Biochemist: The target is a RidA family protein from an unclassified Arthrobacter, with this sequence: MQPRGPYSSAIHAGNVIYLSGQGGLDSAGQVVTGGIAAETTQTLANIEANLKACGAGLGDLVNATCFLTDIGDLDAFNSAWRDYFGEVRSPARTTVAVASLPFGLNLEISCQAALEQP

The starting design is a 93-residue minibinder: ENLQLVVKGDKIEVRDSNGKVIKSRDLSEKQLKKLRDFAKENPILKQKSDVSFATLYGNVLIALLRLKDGTRIRLVFDFDDDDVDIKIYVYKP

A model of the two together, with the target as the first chain:
């Protein structure tokens, strides 16, 4: 997947993978409709797909920084996150509200994964 | 929305509730065999389900399924040139 600007989609630093910020953009590059629950599901699926391309999986996430444009969305965001992860261990997580996000997004997630060393 | 995930001929397709193909991917003979073998090995996939979400992102297809009893399933297909790795995650209600 090509990045949408002058940055790498993923960087390997030793056993750690740094993903670029991901949002609820569908395969056509459009922000999905359906509110923050839909954006959360699409964002997490995009993260999982990028992780798979790097030889990692959702369970390898160690940290996530989550940016919302409306902190009032926190409960719906958490519910959709829980539904997506299920029994998979969630990373350490920070969630904050920001004034705006690019492309009209209402959620963006920056995250890192750590691969198991031999 | 009610999506469908269908393997037809040499393609895997995401279709809308009317059967219109939204996204598709060509499958090699090896990929087809692996998909069929995976379905046989995972009889839970034979139960009637609604596809609540599907996305194709590069070579990765992710589908979320919901069974009538509330069980949720996440399928992750990682396609290679002529191979595919498939993971299934089952979330009991």
């Amino acid at each position: 997947m090509q990045p949408r600007g002058p940055y790498s989609s993923a960087i390997h630093a030793g056993n750690v993978i740094y993903l670029s910020g991901q949002g609820g953009l569908d395969s056509a590059g459009q922000v999905v409709t359906g509110g923050i629950a839909a954006e959360t599901t699409q964002t997490l699926a995009n993260i999982e797909a990028n992780l798979k391309a790097c030889g990692a999986g959702l369970g390898d996430l160690v940290n996530a920084t989550c940016f919302l444009t409306d902190i009032g969305d926190l409960d719906a965001f958490n519910s959709a996150w829980r539904d997506y992860f299920g029994e998979v261990r969630s990373p350490a997580r920070t969630t904050v509200a920001v004034a705006s996000l690019p492309f009209g997004l209402n959620l963006e997630i920056s995250c890192q994964a750590a691969l198991e060393q031999p | 929305e009610n999506l469908q995930l269908v393997v037809k001929g040499d393609k895997i397709e995401v279709r809308d509730s009317n059967g219109k193909v939204i996204k598709s991917r060509d499958l090699s003979e090896k990929q087809l065999k692996k998909l069929r073998d995976f379905a046989k090995e995972n009889p839970i996939l034979k139960q009637k389900s609604d596809v609540s979400f599907a996305t194709l992102y590069g070579n990765v297809l992710i589908a979320l399924l919901r069974l009538k009893d509330g069980t949720r399933i996440r399928l992750v297909f990682d396609f290679d040139d002529d191979d595919v790795d498939i993971k299934i995650y089952v979330y009991k209600p």

How does it sit on the target?

Structural biologist: Every structure and effect on binding here comes from computation rather than experiment. The binder lays its strands across the target's helices and nearby loops. On strand 4, its Phe53 rests against target Thr41, Gln42 and Ala45, its Thr55 hydrogen-bonds to Gln42, and its Tyr57 meets Met1, Asn46 and Ala49. On strand 5, binder Val60, Ile62 and Leu64 together cover target Ala45, Glu48, Ala49 and Tyr84.

Strands 6 and 7 supply the rest. Binder Arg72 reaches target Asp83, and binder Arg74 links target Glu48 and Tyr84. The binder's Val76, Asp78 and Asp85 gather around target Lys52, while its Tyr89 and Tyr91 lie along the target's stretch from Tyr84 to Val88.

Biochemist: Take that design as the template, to be replaced whenever a mutant scores above it. What does the binder substitution p.Phe53Lys do?

Structural biologist: It is predicted to be strongly deleterious. The phenyl ring covers target Thr41, Gln42 and Ala45, whereas the lysine mutant cannot be placed reliably on the target. A flexible, charged chain is probably a poor substitute for a flat ring on this uncharged helical surface.

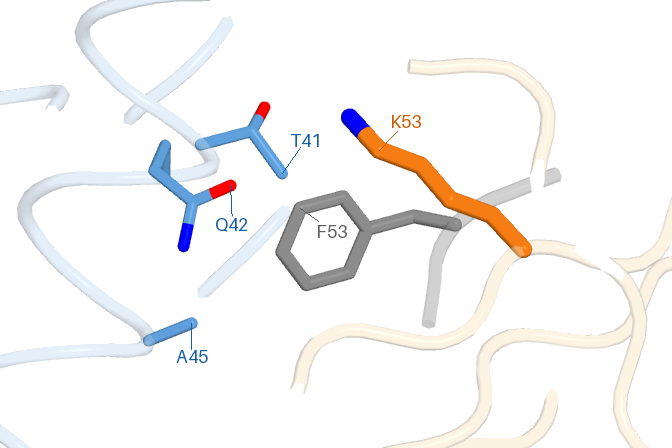
The p.Phe53Lys mutant is laid onto the template's pose, with the old side chain gray, the new one orange, and target Thr41, Gln42 and Ala45 blue. These views use one predicted model apiece and draw its polar contacts as dashes; the text follows the consensus of the predictions, so the two can differ.

Biochemist: What about p.Arg74Met, on strand 6?

Structural biologist: That mutant scores below the template. Arginine forms a salt bridge with target Glu48, hydrogen-bonds to the backbone of target Tyr84 and leans against that residue. With methionine the pose is uncertain. It offers a long nonpolar chain but neither charge nor a side-chain hydrogen-bond donor, which may account for the loss.

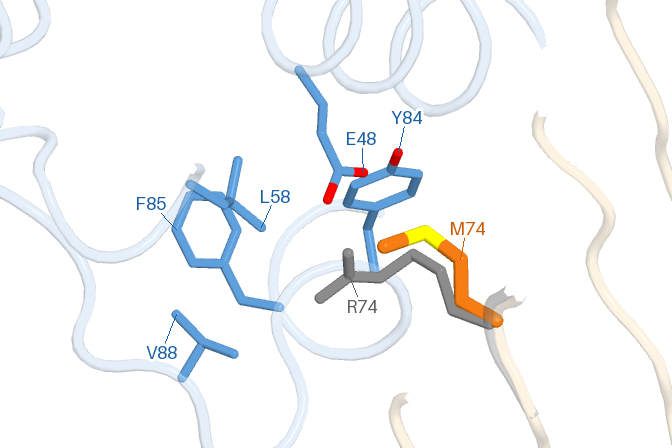
The p.Arg74Met mutant is overlaid on the template's pose near target Glu48, Tyr84 and Phe85.

Biochemist: How does p.Lys87Glu fare on strand 7?

Structural biologist: It is predicted to be beneficial and becomes the template. The binder's lysine only grazes target Lys52, whereas glutamate forms a salt bridge with it. Turning a like-charge pair into an attractive one plausibly outweighs having negative target Glu48 close by. Other contacts adjust too: binder Asp85 loses its bridge to Lys52, and binder Arg72 exchanges a hydrogen bond to the backbone of target Asp83 for a salt bridge with that residue.

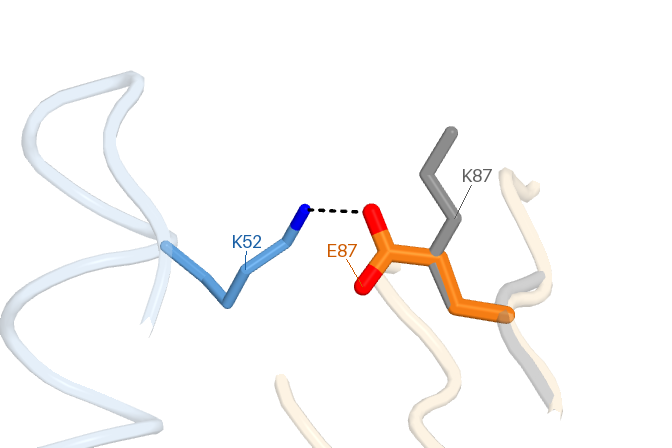
The p.Lys87Glu substitution is shown beside target Lys52.

Biochemist: And p.Arg72Glu, on strand 6?

Structural biologist: It scores far below the template. Arginine lies against target Asp83 and pairs with its charge, while the mutant has no dependable pose. The likely trouble is that glutamate would set one carboxylate opposite another.

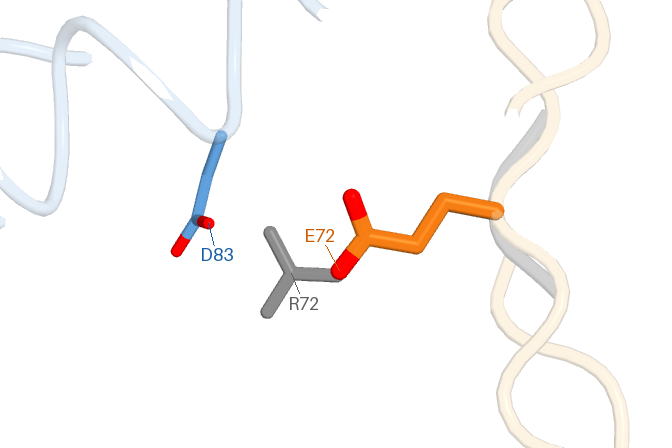
The p.Arg72Glu mutant is superimposed on the template's pose beside target Asp83.

Biochemist: What happens with p.Val76Lys on the same strand?

Structural biologist: The prediction is strongly deleterious. Valine sits against target Lys52, and no convincing arrangement emerges once it is replaced. I infer that a longer, positive side chain would both crowd and repel that target lysine.

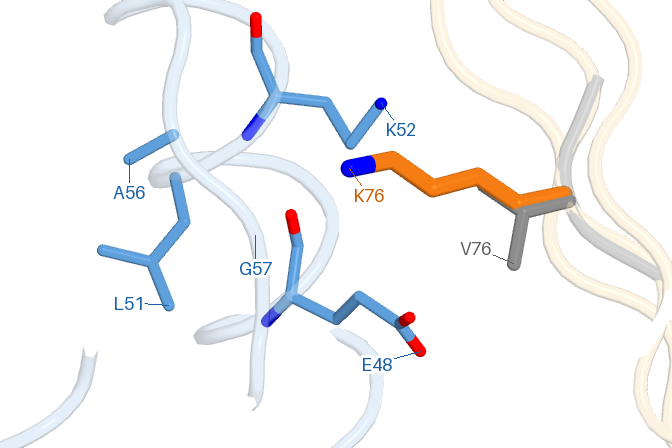
The p.Val76Lys mutant is placed on the template's pose near target Glu48, Leu51 and Lys52.

Biochemist: How about the double mutant p.Tyr57Met/p.Asp78Val?

Structural biologist: It scores above the template, and both substitutions are carried forward. In the template as it stands, binder Tyr57 touches target Met1 and Ser27. Methionine instead reaches Met1, Asn46 and Ala49, perhaps because a flexible chain settles more easily against the helix. On strand 6, valine keeps the aspartate's contact with target Lys52 and may suit the hydrocarbon part of that side chain. Because the substitutions arrive together, neither can take the credit alone.

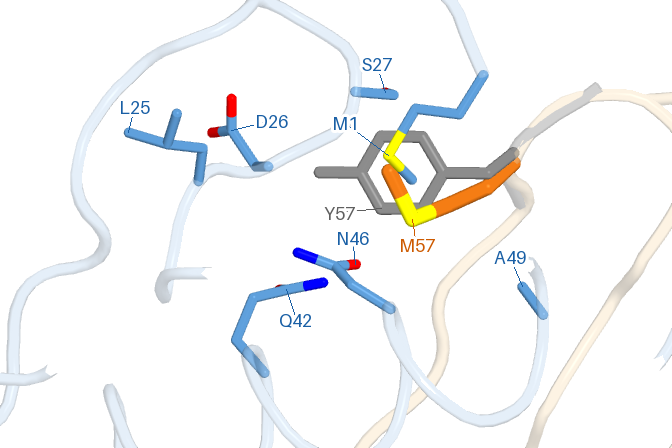
The p.Tyr57Met substitution appears among target Met1, Ser27, Asn46 and Ala49.

Biochemist: What is the effect of p.Lys23Ile, on strand 3?

Structural biologist: It is predicted to be beneficial, so it joins the template. The lysine's hydrogen bond to target Ser27 disappears, and isoleucine makes no lasting contact of its own. Binder Met57, however, now touches Ser27. The benefit may therefore be indirect, through a better fit against that target loop.

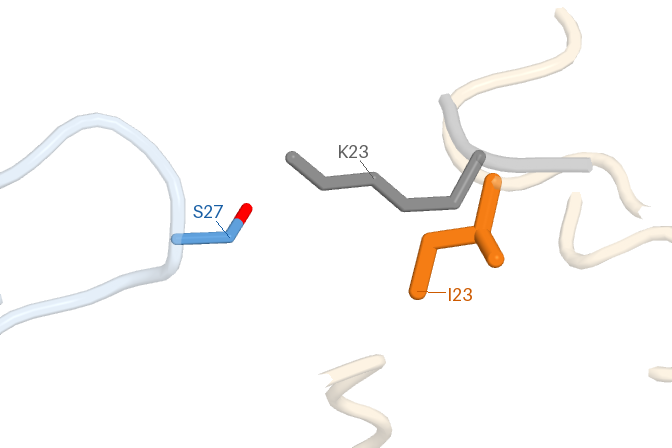
The p.Lys23Ile substitution is shown with target Ser27.

Biochemist: And p.Thr55Pro, on strand 4?

Structural biologist: This mutant scores far below the template. Threonine's hydrogen bond to target Gln42 gives way to proline contacts with target Met1, Asp26 and Asn46, and the binder shifts. Binder Phe53 gains a backbone hydrogen bond to Gln42 but loses its packing against Thr41, Gln42 and Ala45. New contacts from binder Ala54 to target Ala45 and binder Met57 to target Asn50 apparently do not compensate. Proline restricts the backbone and lacks an amide hydrogen, so it may distort the strand that presents the phenyl ring.

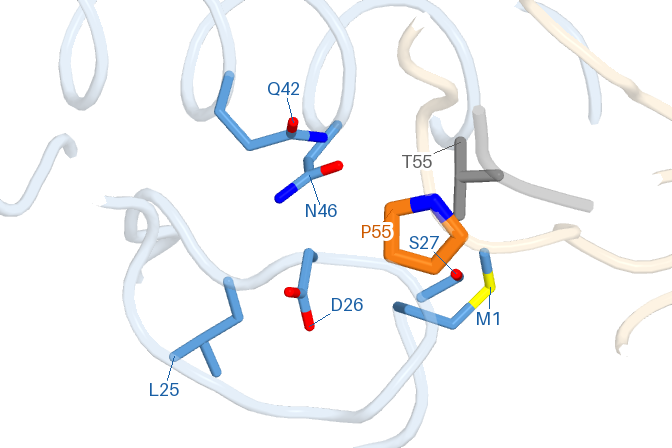
For p.Thr55Pro, the old binder is laid onto the new pose near target Met1, Asp26, Gln42 and Asn46.

Biochemist: What does p.Phe53Met/p.Val76Thr give?

Structural biologist: The pair is predicted to be strongly deleterious. In the template, phenylalanine covers target Thr41, Gln42 and Ala45, and valine meets target Lys52. The mutant's placement is too uncertain to assign contacts. Losing the ring, adding a hydroxyl at a nonpolar position, or both could be responsible.

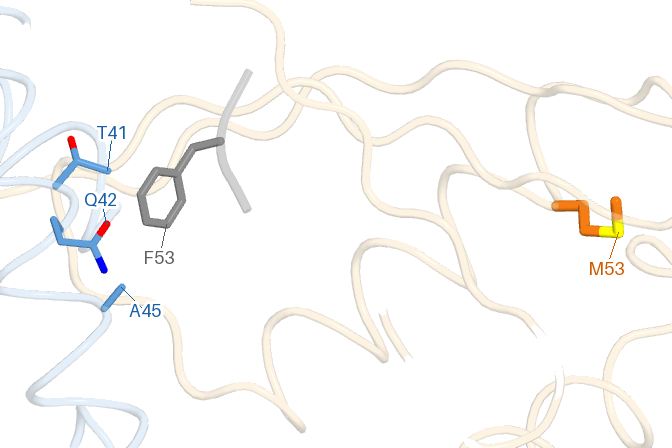
The p.Phe53Met substitution is overlaid on the template's pose by target Thr41, Gln42 and Ala45.

Biochemist: How does p.Arg74Trp compare with the template?

Structural biologist: It scores far below it. Arginine's links to target Glu48 and Tyr84 are replaced by no trustworthy pose. Tryptophan has plenty of packing surface, but it cannot form the salt bridge, and its rigid bulk may fit badly where a slender chain lies.

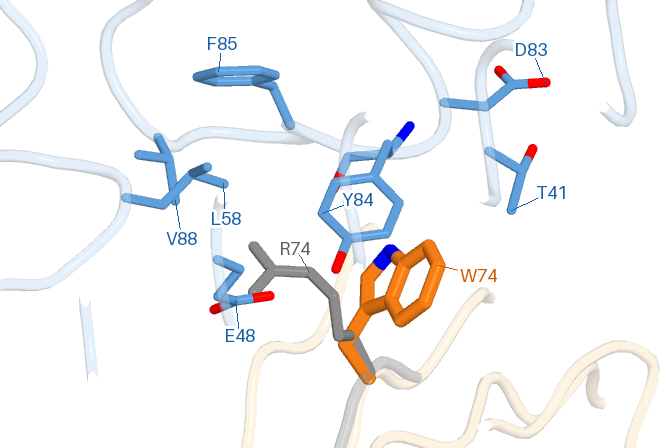
The p.Arg74Trp mutant is laid onto the template's pose among target Glu48, Asp83, Tyr84 and Phe85.

Biochemist: What about p.Phe53Leu/p.Tyr89Glu?

Structural biologist: This combination is predicted to be strongly deleterious. Leucine keeps target Thr41 and Gln42 but misses Ala45. On strand 7, glutamate gives up the tyrosine's contact with target Val88 and finds no stable partner. Elsewhere, binder Thr55 picks up target Ala45 and a hydrogen bond to Asn46, while binder Ile23 replaces Met57 against target Ser27. Both substituted sites lose nonpolar contact, but this mutant alone cannot apportion the damage.

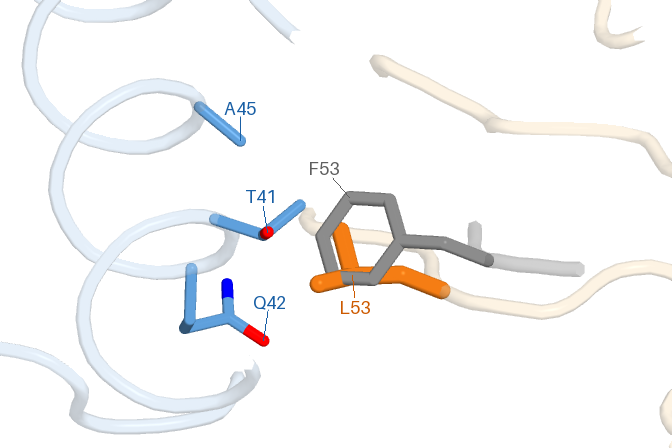
The p.Phe53Leu substitution of the double mutant is shown with target Thr41, Gln42 and Ala45.

Biochemist: And p.Phe53Leu by itself?

Structural biologist: It also scores far below the template, so leucine alone suffices for a large loss. Again it reaches target Thr41 and Gln42 without Ala45. Binder Thr55 gains contact with Ala45, and binder Tyr91 hydrogen-bonds to the backbone of target Tyr84, but binder Met57 and Tyr89 let go of target Ser27 and Val88, respectively. A branched hydrophobic chain seems unable to reproduce the ring's fit. The separate effect of p.Tyr89Glu remains unknown.

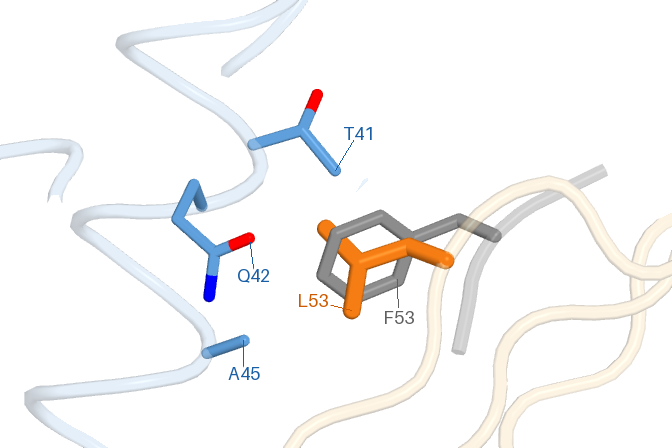
The single substitution p.Phe53Leu appears beside target Thr41, Gln42 and Ala45.

Biochemist: What does p.Ile62Gln do on strand 5?

Structural biologist: It is predicted to be strongly deleterious. Isoleucine presses against target Ala45 and Glu48 in the middle of the interface, and the mutant has no well-defined placement. Burying a polar amide against an alanine methyl group would probably cost hydrogen bonds to water without replacing them.

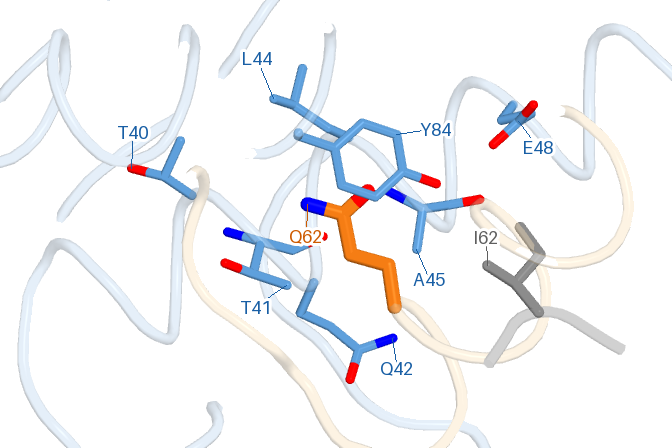
The p.Ile62Gln mutant is superimposed on the template's pose near target Leu44, Ala45, Glu48 and Tyr84.

Biochemist: How about p.Val6Gly, on strand 1?

Structural biologist: It scores above the template and is kept. Neither valine nor glycine is in sustained contact with the target, so the contacts do not explain the gain.

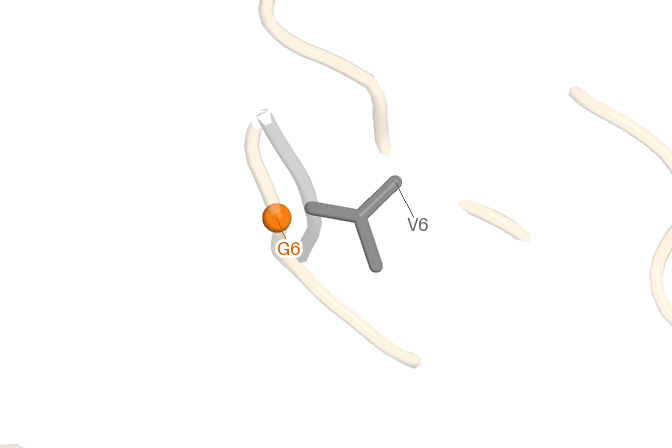
The p.Val6Gly substitution is shown with no target residue close enough to draw.

Biochemist: What happens with p.Arg74Asn?

Structural biologist: The prediction is strongly deleterious. Where arginine engages target Glu48 and Tyr84, the mutant cannot be positioned with any assurance. Asparagine can donate hydrogen bonds, but it is short and neutral. Taken with methionine and tryptophan, it suggests that this site wants reach and positive charge together.

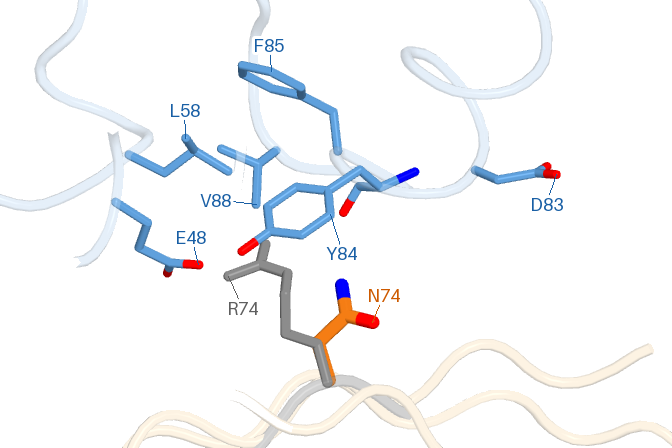
The p.Arg74Asn mutant is placed on the template's pose near target Glu48, Asp83 and Tyr84.

Biochemist: And p.Phe53Tyr?

Structural biologist: It scores far below the template. Yet tyrosine retains the ring's contacts with target Thr41, Gln42 and Ala45 and adds a hydrogen bond to Gln42, so the contacts leave the loss unexplained. Stripping water from the hydroxyl might carry a cost. An extra hydrogen bond is no guarantee of better predicted binding.

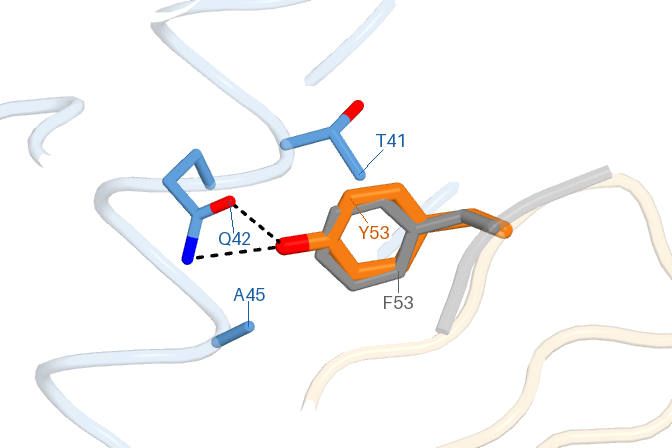
The p.Phe53Tyr substitution is shown against target Thr41, Gln42 and Ala45.

Biochemist: How does p.Phe53Ala fare?

Structural biologist: It is predicted to be deleterious. Alanine merely brushes target Thr41 and Gln42 and loses Ala45. Binder Thr55 loses its hydrogen bond to Gln42, and binder Met57 and Tyr89 part from target Ser27 and Val88. In exchange, binder Ile22 and Ala54 make backbone hydrogen bonds to target Ser27 and Gln42, respectively, and binder Ile23 touches Ser27. These adjustments may be why the drop is milder than with leucine or tyrosine. Size alone does not order the outcomes here.

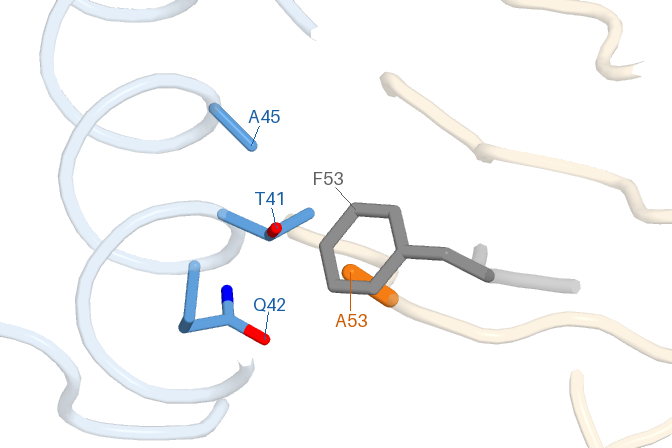
The p.Phe53Ala substitution appears with target Thr41, Gln42 and Ala45.

Biochemist: Which design is best overall?

Structural biologist: The one carrying p.Val6Gly/p.Lys23Ile/p.Tyr57Met/p.Asp78Val/p.Lys87Glu. It scores far above the start, and its interface is predicted with confidence. Its sequence is: ENLQLGVKGDKIEVRDSNGKVIISRDLSEKQLKKLRDFAKENPILKQKSDVSFATLMGNVLIALLRLKDGTRIRLVFVFDDDDVDIEIYVYKP

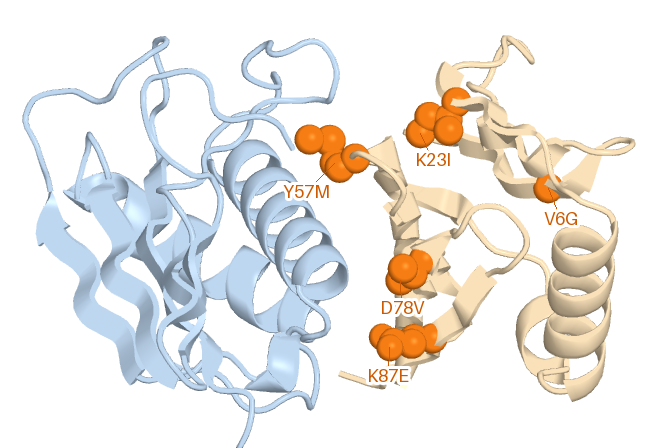
The whole final complex is shown with the target pale blue, the binder pale orange, and side chains that differ from the start as orange spheres.

Biochemist: So what does this target want from a binder?

Structural biologist: The predictions favor nonpolar cover for the target helix running from Thr41 to Lys52. That means phenylalanine at binder position 53, preferred to every replacement tried, with isoleucine at 62 and valine at 76. Binder Val60 and Leu64 extend this surface, though they are untested, and binder Met57 and Val78 are favored as a pair.

Around that surface, the predictions favor matched polar partners: binder Arg74 for target Glu48 and the Tyr84 backbone, binder Arg72 for target Asp83, binder Glu87 for target Lys52, and binder Thr55 for target Gln42. They argue against lysine facing target Lys52, an acid facing target Asp83, a neutral replacement for binder Arg74, a polar amide at binder position 62, and proline at binder position 55.